Client: The target is the chromophore lyase CpcS/CpeS from Leptolyngbyaceae.

Target sequence: MDIQEFFQKSAGRWSSIKSNHHVDVTQQQSGKSTLEMQLLEPSDAAIAQLCEKQGVSPSQITCAARVQWDGFVEGETSNQKGSLVMAAIAHPDDQRQGKLLRAIGNFGVPALAGEFAFGENNEITITTEQEGLLTVERIWYESDNVRMRHSKIHRPDGTSSVTFCSEVRLISAPAK

Starting binder: SSDVTPDDVFSFLAFQYGDALDDLRRIFRAFARRTGGDTSDESLLRLFRLLARLISGRSSAEEILAEIQ

Modelled complex:
């Protein structure tokens, strides 16, 4: 699997559950959300803006997408809604590794630049480093409709968090 | 404890996949026994991967238990 195939496989709607564990504080948070990933052309206005902010040409983009979510985190009083856009720049000689650019979709959030690499069993590892934060996320498919995620965040103060995530593809759109 | 444990990994999936509860428990117990309840990131990720294979139907509990040996 390469990054184009991964984006194509990842498109659609997903039911996502997760638990987040803060290692240095006895605190665990569970969450549930609906995700929708829509493929975008590299020429899309949102991708052009992401490219401009990152100093890259849209012609370098291998594939792009928008992800939207609507969810609820245990202990919060309101829904957690959001969106991001992302664009992958595959290495010229190897589409199994490259750069992943992401922008969480509102004013004041800087674009995130990361690296992706596919490994054994077509697992993708995404590594992002920003302002002393190091995030390592692993994503793999157990089947066409079951996707798993594991991520760890390392902070400058030496603390960390671990997230376990299970996602199931939604075959039909839920009623409003 | 401030650490993530094998029980945290098991409990996360057991709530989601209650129909597989008995097999999830069998695998969790075998893994914890084999590893001495190791809480390292690598060990917990390996447990998560084994339980994920079960819930997806990609492997039977017996296949996974044999791998843990």
């Amino acid at each position: 699997m390469d990054i184009q195939e991964f984006f194509q496989k990842s498109a659609g709607r997903w039911s996502s559950i997760k638990s987040n564990h803060h290692v240095d504080v006895t605190q665990q948070q569970s969450g549930k959300s609906t995700l929708e990933m829509q493929l975008l052309e590299p020429s899309d206005a949102a991708i052009a803006q992401l490219c401009e902010k990152q100093g890259v040409s849209p012609s370098q983009i291998t594939c792009a997408a928008r992800v939207q979510w609507d969810g609820f985190v245990e202990g919060e009083t309101s829904n957690q809604k959001g969106s991001l856009v992302m664009a992958a720049i595959a290495h010229p000689d190897d589409q199994r590794q490259g750069k992943l650019l992401r922008a969480i979709g509102n004013f004041g959030v800087p674009a995130l630049a990361g690296e992706f690499a596919f490994g054994e069993n077509n697992e993708i590892t995404i590594t992002t480093e920003q302002e002393g934060l190091l995030t390592v996320e692993r994503i793999w498919y157990e089947s066409d409709n079951v996707r798993m995620r594991h991520s760890k965040i390392h902070r400058p103060d030496g603390t960390s968090s671990v997230t376990f995530c299970s996602e199931v593809r939604l075959i039909s759109a839920p009623a409003k | 404890s401030s650490d993530v444990t094998p029980d945290d990994v098991f409990s996360f999936l057991a709530f989601q996949y209650g129909d597989a509860l008995d097999d999830l428990r069998r695998i969790f117990r075998a893994f914890a026994r084999r590893t001495g309840g190791d809480t390292s990131d690598e060990s917990l990720l390996r447990l998560f991967r084994l339980l994920a294979r079960l819930i997806s139907g990609r492997s039977s509990a017996e296949e996974i238990l044999a791998e843990i040996q």

Consultant: Every structure and outcome discussed here is a computational prediction rather than a measurement.

Client: The first step combines L45Y and F48H in the binder. What happens?

Consultant: Both sit in helix 3, where Leu45 rests against the target's Arg138 and His150, and Phe48 against its Trp140, Met148 and Phe164. Computed binding goes down sharply, and the binder has no reliable placement. Both edits bring polar groups into close packing, so either could be responsible.

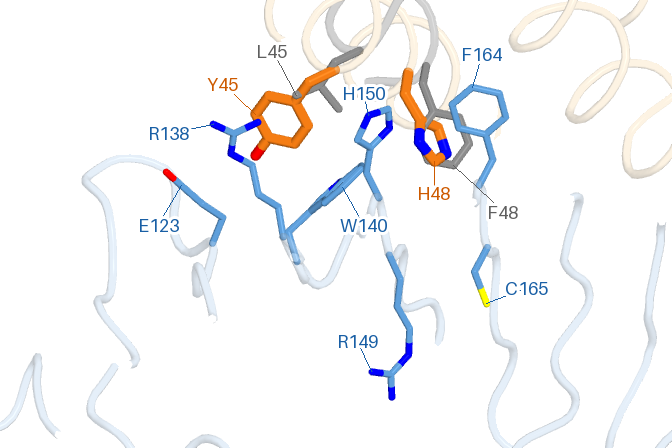
F48H and L45Y near the target's Arg138, Trp140, His150 and Phe164, with old side chains gray, new ones orange and target residues blue. Only one of the repeated predictions is pictured each time, with dashes for its possible hydrogen bonds; the text follows the consensus of the predictions, so the two can differ.

Client: What about D41N with R53I?

Consultant: Also in helix 3, Asp41 forms a salt bridge with the target's Lys152, while Arg53 only grazes its Glu142. The pair is predicted to bind much worse, with no dependable pose. Neutral asparagine cannot keep the salt bridge, a plausible cause, though R53I may contribute.

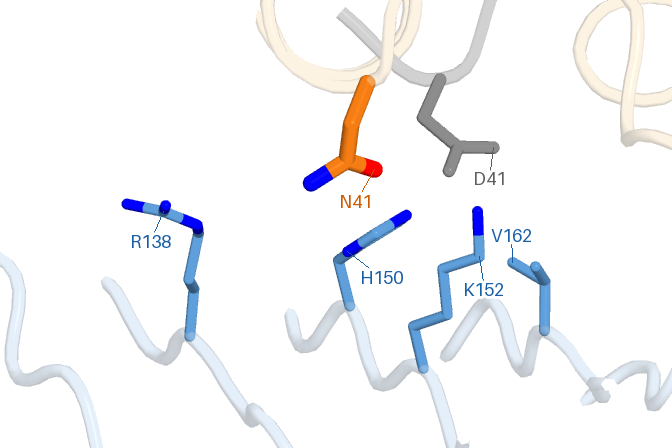
D41N with the target's Arg138, His150, Lys152 and Val162.

Client: And F12W with D41E?

Consultant: Phe12, in helix 1, lies across the target's strands at Ile17 to Ser19 and Phe164 to Ser166. Asp41 is the partner of Lys152. The modelled interaction gets far weaker, and the pose is uncertain. Although these edits preserve aromatic character and charge, both add size, which may spoil the fit at either site.

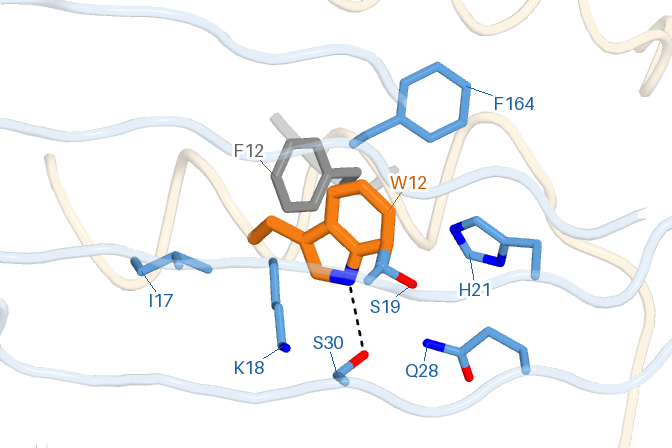
F12W with the target's Ile17, Lys18, Ser19 and Phe164.

Client: How do L45F and R49P fare together?

Consultant: Leu45 contacts the target's Arg138 and His150. The binder's Arg49 pairs with Glu123 and leans on Trp140, though it lies near the like-charged Arg138. This variant is greatly inferior by the score and has no convincing pose. Proline removes the salt bridge and tends to disrupt a helix, while phenylalanine may crowd position 45; their effects cannot be separated.

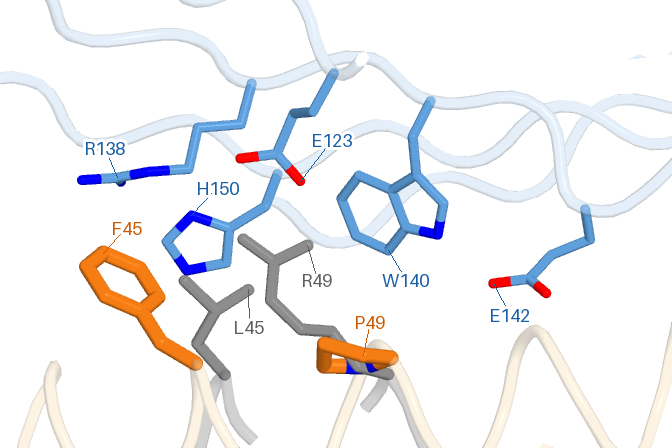
L45F and R49P, laid onto the earlier pose, with the target's Glu123, Arg138, Trp140 and His150.

Client: What does D3H do?

Consultant: Asp3, in the binder's N-terminal loop, just brushes the target's Val23. Computed binding goes down. Yet His3 hydrogen-bonds to the backbone of Val23 and packs against Val23, Asp24 and Val25, so the contacts do not explain the loss.

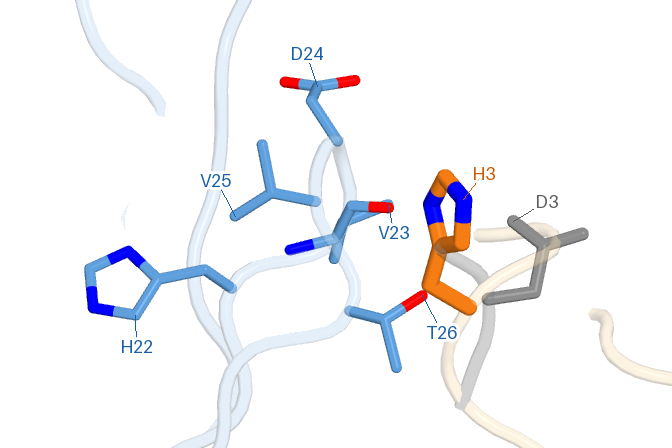
D3H beside the target's Val23, Asp24 and Val25.

Client: And D3N at the same position?

Consultant: Again the edit replaces an aspartate that hardly reaches Val23, and the result is predicted to bind worse. Asn3 touches the target's Val23 and Asp24 and hydrogen-bonds to the latter's backbone. Both replacements remove a negative charge, which might matter, but extra contact with this loop evidently guarantees nothing.

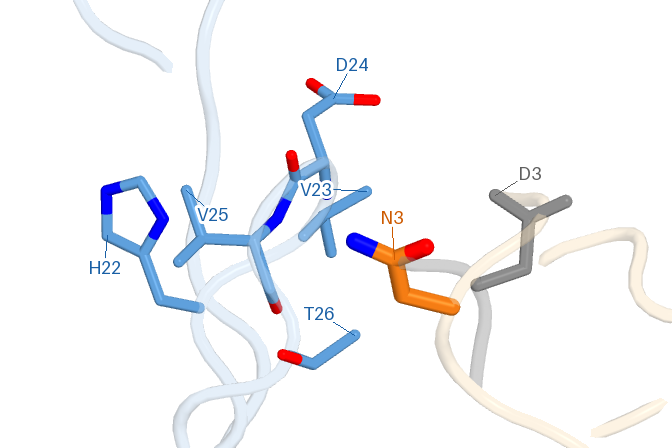
D3N beside the target's Val23 and Asp24.

Client: What does L45Y do alone?

Consultant: It replaces the leucine lying against the target's Arg138 and His150. The modelled interaction becomes much weaker, with no trustworthy placement, so this edit is damaging even without F48H. I infer that the site suits a compact aliphatic side chain better than a long, rigid ring.

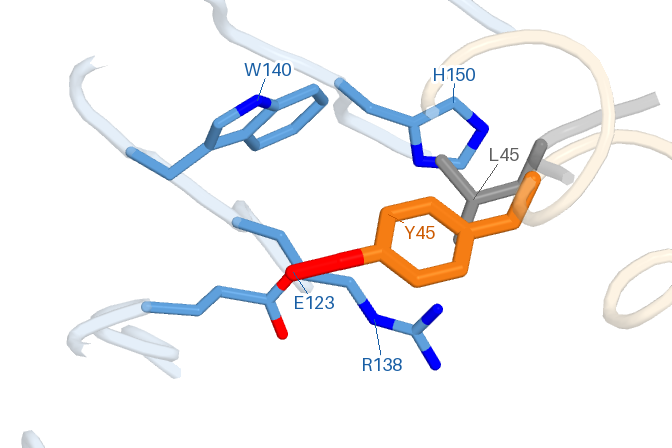
L45Y with the target's Glu123, Arg138, Trp140 and His150.

Client: Suppose F12Q is paired with L45W?

Consultant: Phe12 covers the target's strands around Ile17 and Phe164, and Leu45 meets Arg138 and His150. By the score the pair is far inferior, and its pose is unresolved. Glutamine gives up a broad hydrophobic face, and tryptophan is bulkier still than tyrosine. Either could account for the drop.

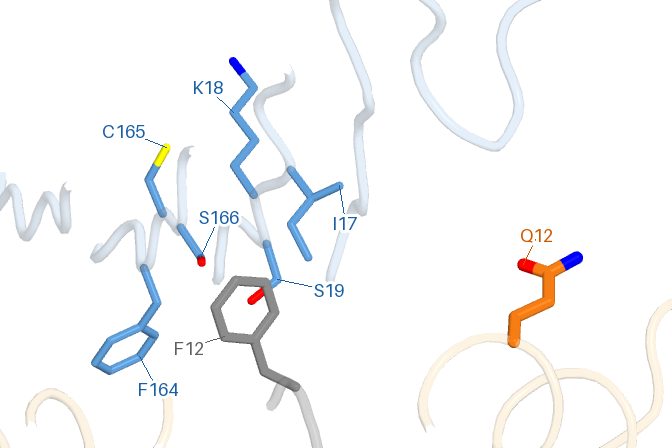
F12Q, laid onto the earlier pose, with the target's Ile17, Lys18, Ser19 and Phe164.

Client: What comes of G36D with A52S?

Consultant: Gly36 is in a binder loop with no lasting target contact, while Ala52, in helix 3, nestles against the target's Glu142 and Met148. Computed binding falls steeply, leaving no clear pose. Aspartate might strain a loop that needs glycine's flexibility, or serine might suit the packing poorly. This step cannot tell us which.

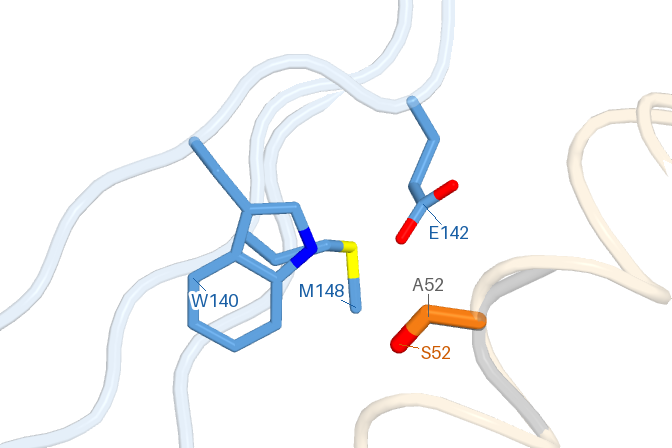
A52S with the target's Trp140, Glu142 and Met148.

Client: And F48H by itself?

Consultant: Phe48 sits on the target's Trp140, Met148 and Phe164. With histidine there, the binder is predicted to bind far worse and cannot be placed with confidence. That patch is aromatic and hydrophobic, so a smaller, polar ring probably covers it poorly. Each edit from the first step is therefore harmful alone.

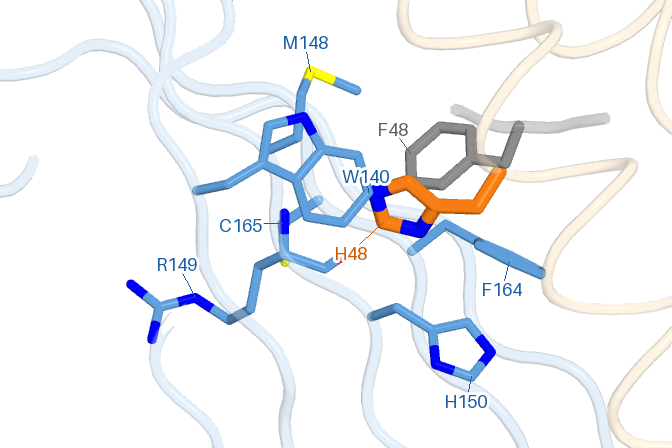
F48H with the target's Trp140, Met148 and Phe164.

Client: How about D41Q?

Consultant: Asp41 both packs against the target's Lys152 and pairs with its charge. The modelled interaction weakens greatly, and no reliable pose emerges. Losing the salt bridge is the likely reason. The glutamate variant kept the charge and also fared badly, so length may matter too, but F12W clouds that comparison.

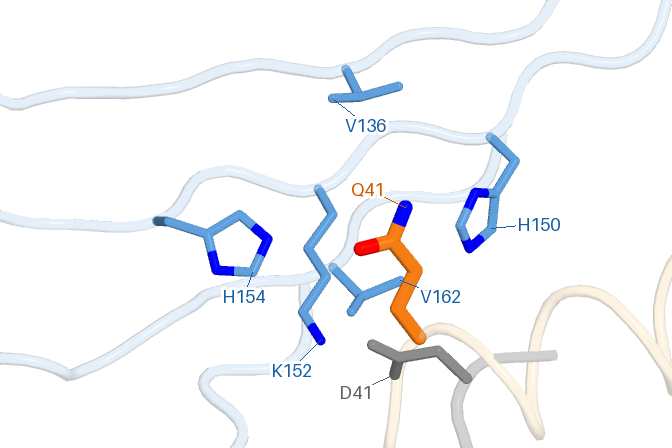
D41Q with the target's His150, Lys152 and Val162.

Client: What happens with D8Q and F12H?

Consultant: Both are in helix 1, with Asp8 against the target's His21 and Phe12 spanning the strands around Ile17 and Phe164. The variant is far inferior by the score, its placement uncertain. Histidine may be too small and polar to stand in for phenylalanine, although D8Q could share the responsibility.

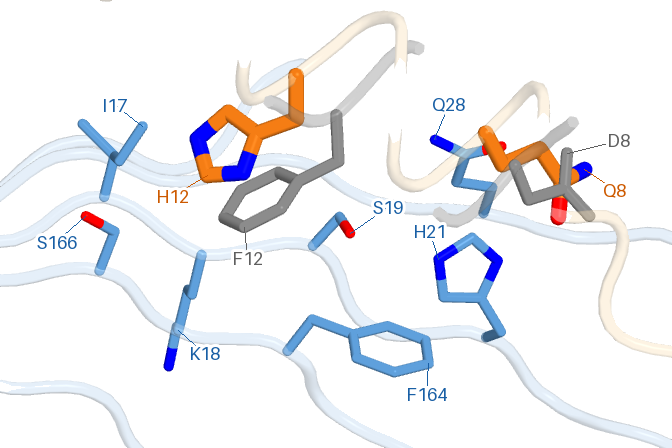
F12H and D8Q, laid onto the earlier pose, with the target's Ile17, Ser19, His21 and Phe164.

Client: What about S2N with I55V?

Consultant: Ser2, in the N-terminal loop, touches the target's Asp24, and Ile55, in helix 3, rests on its Met148. Computed binding goes up, and this variant becomes the template. Asn2 has no persistent target contact, and Val55 only skims Met148. These reduced contacts do not explain the gain, and neither edit can be credited alone.

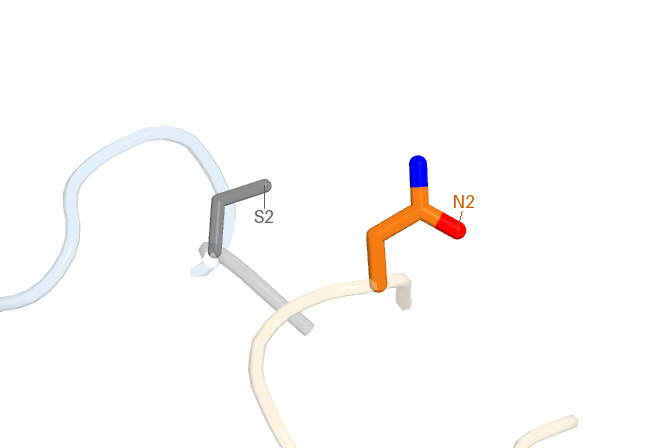
S2N, with the old binder laid onto the new pose and no target residue near enough to be drawn.

Client: What does A52S do on that template?

Consultant: Ala52 lies against the target's Glu142 and Met148. The variant is predicted to bind worse, so alanine stays. Ser52 keeps both contacts, suggesting that the cost lies in a partly buried hydroxyl or in serine's lower helix propensity. The earlier pairing with G36D lost more, but it used a different template.

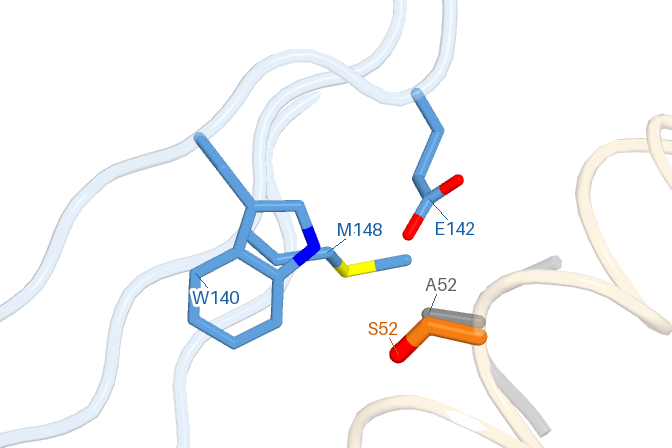
A52S with the target's Trp140, Glu142 and Met148.

Client: And D8S on the same template?

Consultant: Asp8 is the helix 1 residue against the target's His21. The modelled interaction gets stronger, and the edit is kept. Ser8 makes a backbone hydrogen bond to the target's Gln28. Nearby, the binder's Val9 gains a backbone hydrogen bond to Ser19, Phe10 settles on Phe164, and Gln16 bonds to the backbone of Ser15.

Meanwhile, the binder's Val4 leaves His21 and Phe164, and Phe12 loses Cys165. The smaller, neutral serine perhaps lets this stretch reseat on the target's strands.

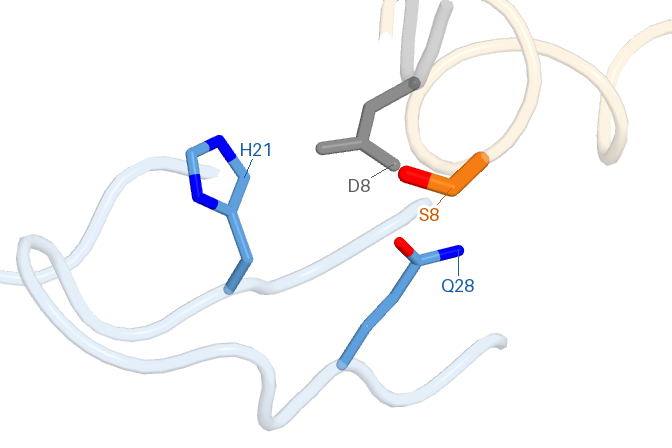
D8S with the target's His21 and Gln28.

Client: Which design is best overall?

Consultant: The one carrying S2N, I55V and D8S. It is predicted to bind much better than the start, with a confidently modelled interface.

Final binder: SNDVTPDSVFSFLAFQYGDALDDLRRIFRAFARRTGGDTSDESLLRLFRLLARLVSGRSSAEEILAEIQ

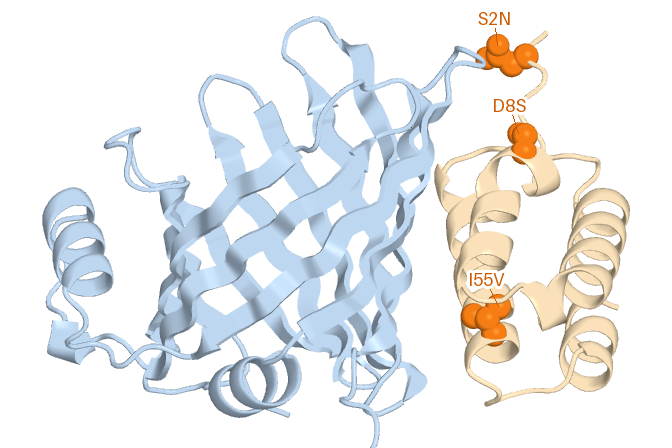
The whole final complex, with the target pale blue, the binder pale orange and side chains that differ from the start as orange spheres.

Client: So what does this target want from a binder?

Consultant: The predictions favor hydrophobic packing on its strands, flanked by charge pairs. In helix 3, that means Phe48 on the target's Trp140, Met148 and Phe164, compact Leu45 against Arg138 and His150, small Ala52 by Met148, and negative Asp41 facing Lys152. Single edits support each of these. The binder's Arg49 and Arg58 also pair with Glu123 and Glu142, though neither was changed alone.

In helix 1, they favor a small serine at position 8, with Val9, Phe10 and Phe12 gathered on the target's Phe164. Phe12 looks worth keeping, although it was only replaced alongside other edits. The binder's Gln16 and Tyr17 add hydrogen bonds to Ser166.

They disfavor large rings at 45, polar replacements at 48 or 52, a neutral amide at 41 and probably proline within helix 3. They also argue against trading Asp3 for histidine or asparagine, where added contacts come with weaker predicted binding.